The starting design is a nanobody that rests mainly through CDR3 on two stretches of its target, a Cytophagales tRNA1(Val) (adenine(37)-N6)-methyltransferase.

Target: MNPAPAPKRQKNTFFQFKQFRVEQERCALKVCTDACTLGAWAPVDNVATALDIGTGTGLLALMLAQRAPQARIDAVELEADAAAQARDNVRHSPWAERIQVHAESIQAFAARTSTRYDLIVSNPPFYQNSLRSPGTARRAALHGDTLPLATLAQLATDLLQPAGRLAVLLPPGEAVSVATLLREHGWFPVKRLYLHEREEAPCLRHLQLFCRDRRGVQEETLYVRTAAQHYTDAYRRLLRDFYLIF

Starting binder: QVQLVESGGGLVQPGGSLRLSCAASGFTLSDYLMGWFRQDPGKEREFVAALGLSDSNTAYADSVKGRFTISRDNAKNTLYLQMNNPKPEDTAVYYCARGEKGSPVFSDEYIDYWGQGTQVTVSS

Here is the predicted structure of the unmutated complex.
């Protein structure tokens, strides 16, 4: 008996990693290479408390829980169906006891919490979508694309421990803008990662790490694939504990 | 032409053992992410185990950890699932799955071939 090939047009409803599974049927935000890169790249040394702003499916929170076994993690998601999906993903993971999902705006969460965090991570989908409109620079200035960035700078000040760190994934333009705003609030970049699909491809995202200590910026470039379409050694090392193929 | 042919299913008593085989043809098994899924009637397919490109790159569903072992024999181009100490809740049709070349994880989009399945029944 010969098996039939799998249908090629099935809608993605899940992603299976080495230690956890992410279901996404109820969430518009999809698992992607750049989000996985942030989750693997963000520093977890000495992290007892972490916050994931805009958690979507819970992906970043799950990745942090795997890497930082002592950390307690708050994951905030405004969209109710996405937050419900994140709760299900957390509940089925090995780390359900250390992750709490909050279905509310980050502003509402910040207003009621007394927790200060060692690490905040964010891959905000709002920034990714708003840059595709005509007049992108003018629109960002006038209609609140910079408001979410300014809000992030204020949230860092309100929610981070003094020795805490903020790790943010943004398109290149927004990354420059947020660095300016964060500097005005006394948060300075100390690491940057420039993410490209391949060497000849344009930079897709900046990953930036901010802290209170102004000590200069370590810059790196990461290519996901070689010209021959194999994963680079650097990407394999970064995602080895998460991707099944590695 | 790619083919995945499962065998080795059948009736097993709780606490016994059973080994499933998935004979692959039309491709080199060790070049792909391979795995086992299972399905109860009327339910979605459930992940059981995965084997990456290295024999040490294994992953298991929590419900089967410590009882099931995924492995392969490259000379025979065959994937295995050793099922020790099966429980009644392990009763299902078991499917071999191949991930699309280069796929980092399993997903609906990235699984490009399924076997026809083999029934495992664990007596209650």
């Amino acid at each position: 008996m010969n098996p039939a090939p799998a249908p090629k047009r099935q809608k993605n409803t899940f992603f299976q990693f080495k230690q956890f599974r992410v279901e996404q049927e109820r969430c518009a935000l999809k698992v992607c290479t750049d989000a996985c890169t942030l989750g693997a790249w963000a520093p977890v040394d000495n992290v007892a408390t972490a916050l994931d702003i805009g958690t979507g499916t819970g992906l970043l929170a799950l990745m942090l829980a795997q890497r930082a076994p002592q950390a307690r993690i708050d994951a905030v998601e405004l969209e109710a169906d996405a937050a419900a999906q994140a709760r299900d993903n957390v509940r089925h993971s090995p780390w359900a006891e250390r992750i709490q999902v909050h279905a509310e705006s980050i502003q509402a969460f910040a207003a009621r919490t007394s927790t200060r965090y060692d690490l905040i991570v964010s891959n905000p989908p709002f920034y990714q979508n708003s840059l595709r409109s005509p007049g992108t620079a003018r629109r960002a200035a006038l209609h609140g694309d910079t408001l979410p960035l300014a809000t992030l700078a204020q949230l860092a000040t309100d929610l981070l421990q003094p020795a805490g760190r903020l790790a943010v994934l943004l398109p290149p333009g927004e990354a420059v803008s947020v660095a300016t705003l964060l500097r005005e609030h006394g948060w300075f970049p100390v690491k940057r990662l420039y993410l490209h699909e391949r060497e000849e491809a344009p930079c897709l995202r900046h990953l930036q790490l901010f802290c209170r200590d102004r000590r200069g910026v370590q810059e790196e470039t990461l290519y996901v694939r070689t010209a021959a379409q194999h994963y680079t050694d650097a990407y394999r090392r970064l995602l080895r504990d998460f991707y099944l193929i590695f | 032409q790619v083919q995945l042919v499962e065998s080795g299913g059948g009736l097993v008593q709780p606490g016994g053992s059973l080994r499933l085989s998935c004979a692959a043809s039309g491709f080199t098994l060790s070049d792909y992410l391979m795995g086992w899924f299972r399905q109860d009637p009327g339910k979605e397919r459930e992940f059981v185990a995965a084997l990456g490109l290295s024999d040490s790159n294994t992953a298991y569903a929590d419900s089967v950890k410590g009882r099931f072992t995924i492995s392969r024999d490259n000379a025979k181009n065959t994937l295995y699932l050793q099922m020790n100490n099966p429980k009644p809740e392990d009763t299902a049709v078991y499917y071999c799955a191949r991930g699309e070349k280069g796929s980092p994880v399993f997903s609906d989009e990235y699984i490009d071939y399924w076997g026809q399945g083999t029934q495992v029944t664990v007596s209650s």

Residues are numbered sequentially along each chain, not by an antibody scheme. Binder residues Val105 to Tyr110 lie along the target's Asn12 to Phe17, with framework phenylalanines alongside. Near the target's C terminus, Tyr243 to Phe246 meet the binder's Pro104, Leu33 and CDR2. Every structure and effect described here comes from a computed prediction of the interface, not from measurement.

## D108A

What happens when D108A trims an aspartate in CDR3? The variant underperforms the starting design in silico. Asp108 hydrogen-bonds to the side chain and backbone of target Thr13 and rests against Asn12 and Phe14. Alanine only grazes the latter two, and the pose shifts, suggesting that the polar group anchors the loop.

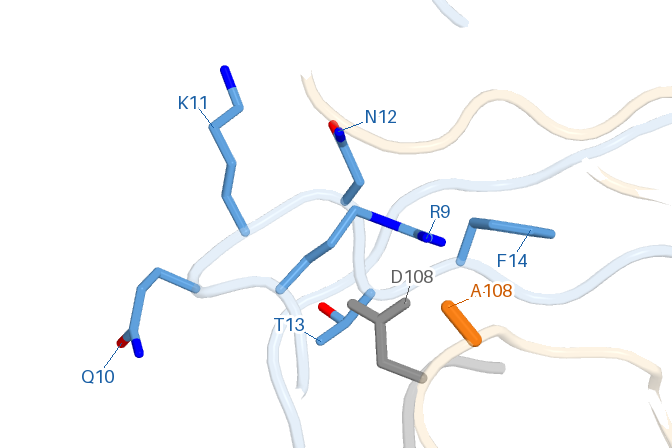
D108A beside target Asn12, Thr13 and Phe14, with the old side chain gray, the new one orange and target residues blue. In every panel, a dashed line is a polar contact in that particular model; the text goes by what most predictions agree on, which may be fewer bonds.

## V105R

How does a long, charged side chain fare in V105R? It performs about level with the parent in silico and is not kept. Valine nestles among target Phe15, Gln16, Phe17 and Tyr243. In a shifted pose, arginine retains only Phe15 but hydrogen-bonds to the backbone of target Val31, perhaps offsetting the lost packing.

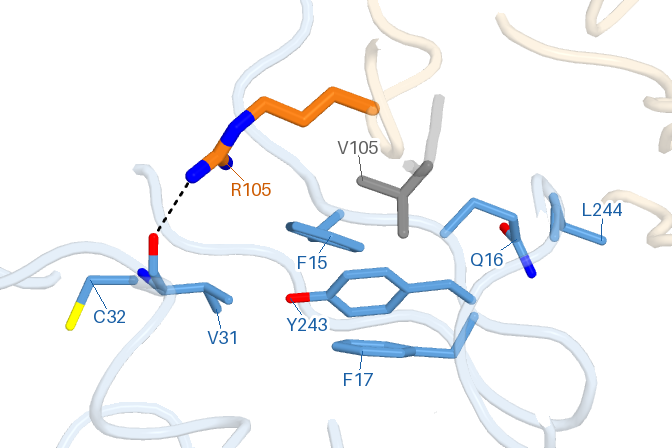
V105R among target Phe15, Phe17, Val31 and Tyr243.

## S107A

Does it matter that S107A removes a hydroxyl? It does: this variant underperforms in silico. Serine hydrogen-bonds to target Asn12 and lies against Phe15, whereas alanine merely brushes Phe14. The binder's neighbouring Val105 and Phe106 also lose packing, so the hydroxyl may help seat this stretch.

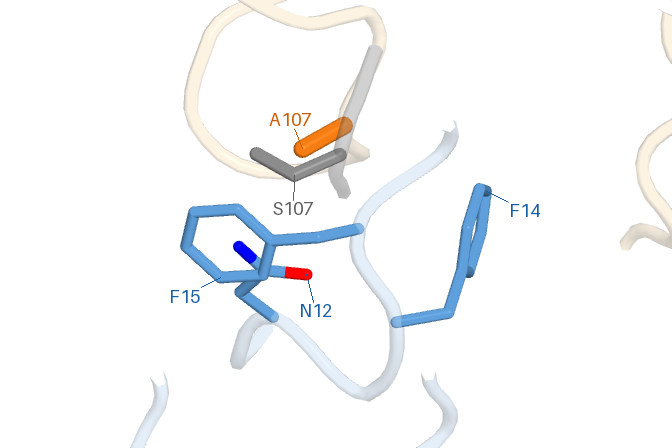
S107A near target Asn12, Phe14 and Phe15.

## E109I

What comes of E109I, which trades an acid for a hydrocarbon? The variant outperforms the starting design in silico and becomes the parent. Glutamate touches and hydrogen-bonds to target Asn12; isoleucine instead leans on Thr13 and Phe15, whose ring plausibly favors a nonpolar neighbour. The pose also shifts, bringing binder Phe47 against target Phe14 and Arg21 while some CDR2 contacts fall away, so the benefit may not be purely local.

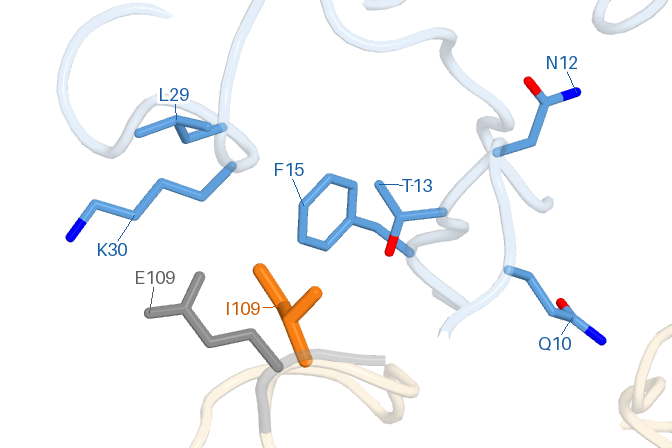
E109I with target Asn12, Thr13 and Phe15.

## S107N

On this new parent, what does the amide of S107N bring? In silico, it underperforms by a wide margin. Ser107 now hydrogen-bonds to the backbone of target Phe14 and touches Phe15. Asparagine does both and adds a bond to Asn12, yet binder Ile109 loses target Phe15. The larger side chain may disturb the packing around it.

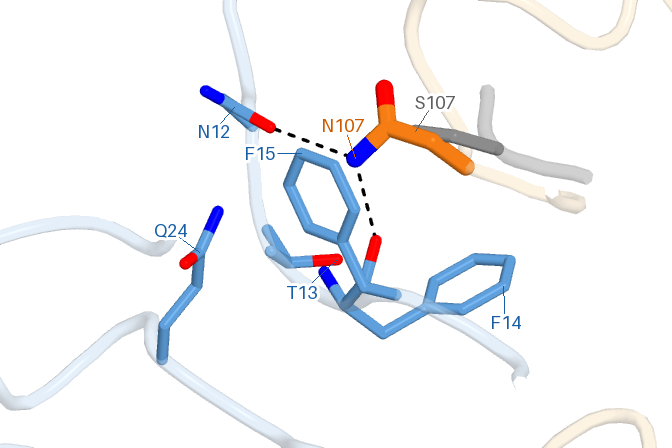
S107N beside target Asn12, Phe14 and Phe15.

## S103W

Suppose S103W puts a large ring at a lightly engaged position: what follows? The mutation underperforms in silico. Serine only skims target Ile245, while tryptophan reaches target Lys30 with nothing lost elsewhere. These contacts do not explain the decline.

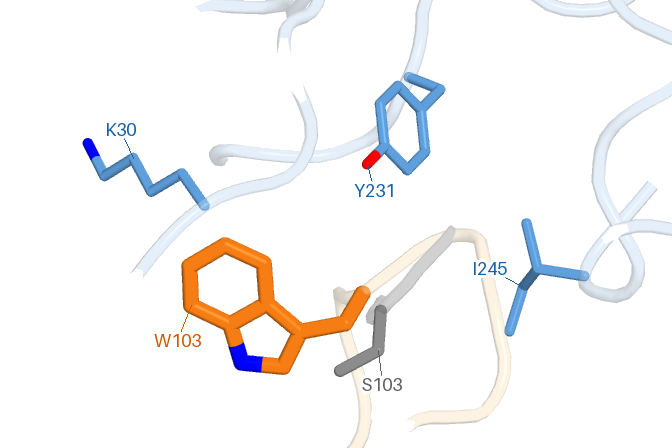
S103W with target Lys30, Tyr231 and Ile245.

## S107T

How much difference does the added methyl of S107T make? A great deal, as the variant heavily underperforms in silico. Threonine preserves serine's bond to the target Phe14 backbone and its contact with Phe15, but binder Tyr110 parts from Phe15. As with asparagine, extra bulk seems to cost a neighbour its place on that ring.

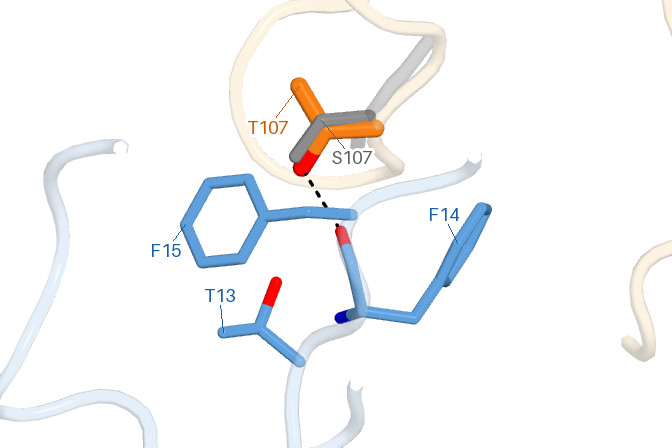
S107T against target Thr13, Phe14 and Phe15.

## P104W

What if P104W exchanges the CDR3 proline for tryptophan? The result underperforms the parent severely in silico. Proline sits against target Tyr243 and has backbone hydrogen bonds with Leu244 and Ile245. Tryptophan spreads across target Phe15, Phe17, Val31, Thr33, Cys36 and Tyr243, and its backbone bonds to Tyr231 instead. Broader packing apparently cannot replace the original backbone pairing.

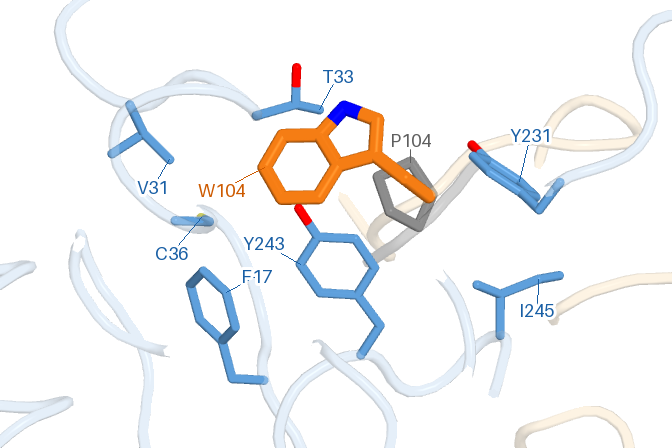
P104W among target Phe17, Val31, Tyr231 and Tyr243.

## P104A and I109D

How do P104A and I109D behave together? The pair greatly underperforms in silico, and the binder cannot be placed reliably, leaving no new contacts to read. The mutations remove both the proline ring beside target Tyr243 and the isoleucine on target Thr13 and Phe15. Either or both could be responsible.

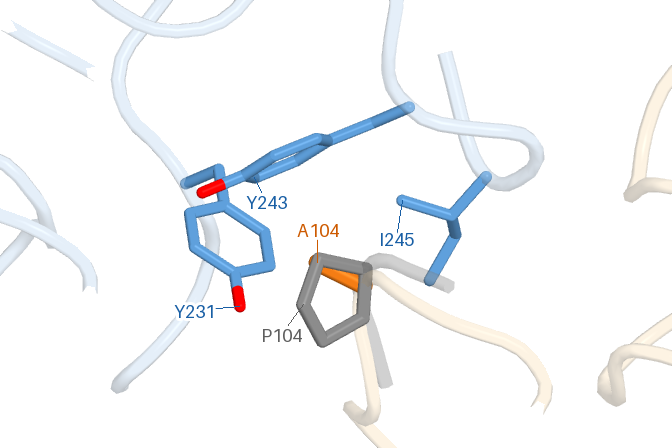
P104A near target Tyr231, Tyr243 and Ile245.

## P104I

Does a branched aliphatic side chain, from P104I, suit this site? This variant also underperforms sharply in silico. Isoleucine contacts target Tyr231, Tyr243 and Ile245, but the backbone bonds to Leu244 and Ile245 disappear, as with tryptophan. Proline's ring restricts the backbone and probably holds the shape that this pairing needs.

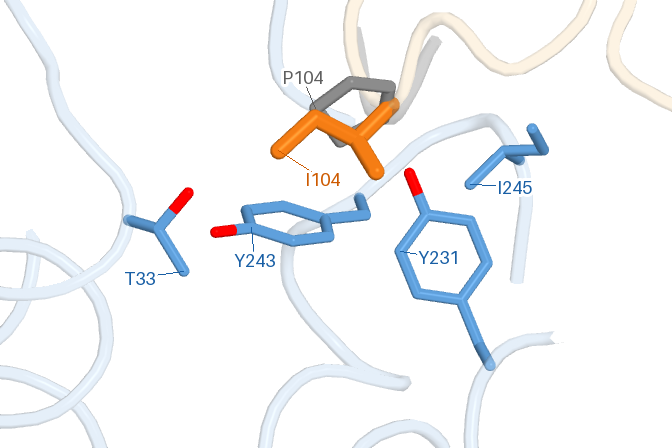
P104I beside target Tyr231, Tyr243 and Ile245.

## S56D and D108N

What results when S56D adds a charge to CDR2 and D108N removes one from CDR3? Together they outperform the parent in silico, and both are carried forward. Position 56 has no stable target contact before or after. Asp108 hydrogen-bonds to target Thr13, whereas Asn108 bonds to the backbones of Asn12 and Phe14 while staying against Phe14. An amide can donate as well as accept hydrogen bonds, which may suit this backbone, but neither mutation is tested alone.

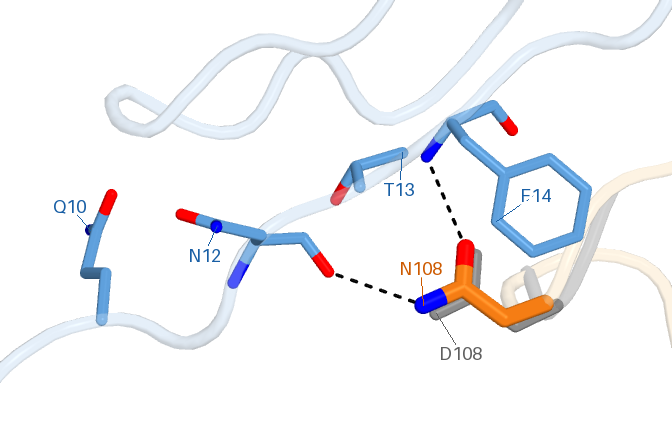
D108N with target Asn12, Thr13 and Phe14.

## G99A

Will G99A, at the base of CDR3, change anything? Yes, it outperforms in silico and becomes the parent. Neither glycine nor alanine makes lasting contact with the target, although binder Glu44 now meets target Lys11. Alanine may steady the loop by limiting backbone freedom, but the contacts cannot establish that.

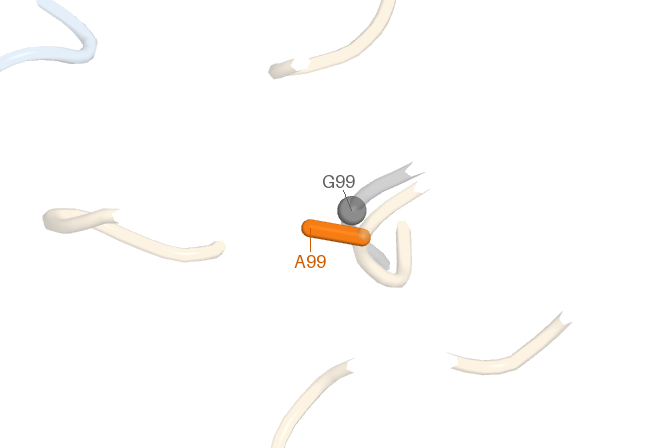
G99A, with no target residue close enough to draw.

## G52L

What about replacing another glycine, through G52L in CDR2? Here the variant underperforms steeply in silico. Glycine scarcely reaches target Leu244, while leucine presses on Leu244 and Ile245. Elsewhere, binder Phe47 loses target Arg21 and binder Tyr110 loses target Phe15. Bulk at one patch may unsettle the other, or CDR2 may need glycine's flexibility.

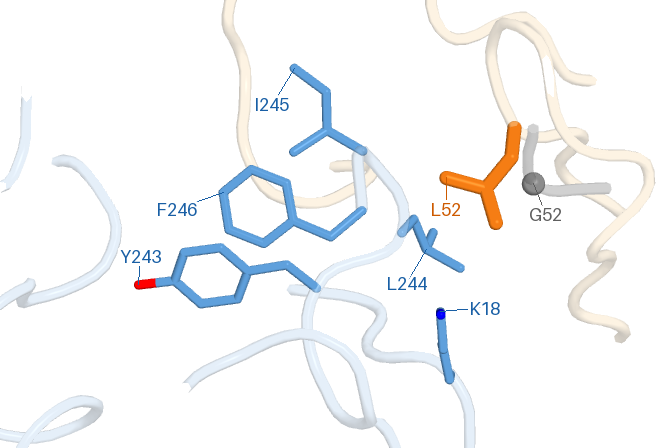
G52L near target Leu244 and Ile245.

## L33W

How does L33W, which enlarges a hydrophobic CDR1 residue, turn out? It strongly underperforms in silico and yields no dependable pose. Leucine fits against target Leu244 and Ile245, and tryptophan may simply be too large there.

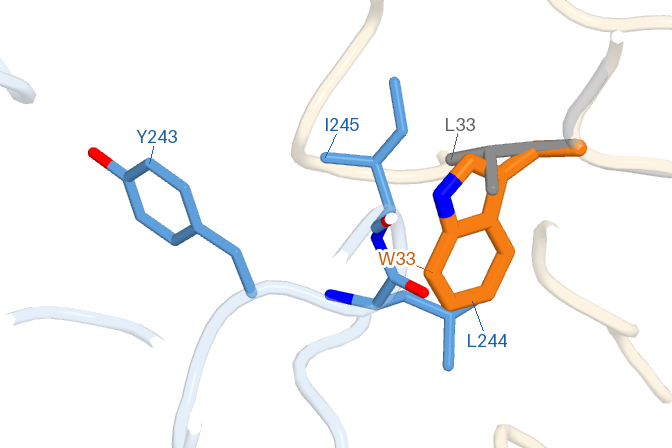
L33W laid onto the parent's pose, beside target Tyr243, Leu244 and Ile245.

## The resulting design

The best design carries S56D, G99A, D108N and E109I. It far outperforms the start in silico, with a confidently predicted interface.

Final binder: QVQLVESGGGLVQPGGSLRLSCAASGFTLSDYLMGWFRQDPGKEREFVAALGLSDDNTAYADSVKGRFTISRDNAKNTLYLQMNNPKPEDTAVYYCARAEKGSPVFSNIYIDYWGQGTQVTVSS

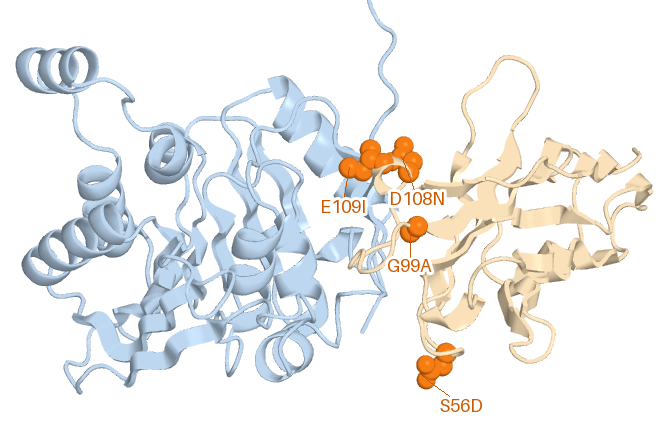
The whole final complex, with the target pale blue, the binder pale orange and side chains that differ from the start as orange spheres.

What, then, does this target want? Along its Asn12 to Phe17 stretch, the predictions favor backbone hydrogen bonds surrounded by nonpolar packing. The binder supplies the bonds through Ser107, Asn108 and the backbone of Phe106, and the packing through Phe37, Phe47, Val105, Ile109 and Tyr110. Position 107 does best small and hydroxyl-bearing, 108 polar and 109 hydrophobic, while 105 tolerates arginine.

At the target's Tyr243 to Ile245, the predictions favor a binder with proline at 104, leucine at 33 and glycine at 52; away from the contacts, they favor alanine at 99. They argue against stripping the polar groups from 107 or 108 and against adding bulk at 33, 52, 103, 104 or 107, even when the larger side chain touches more of the target.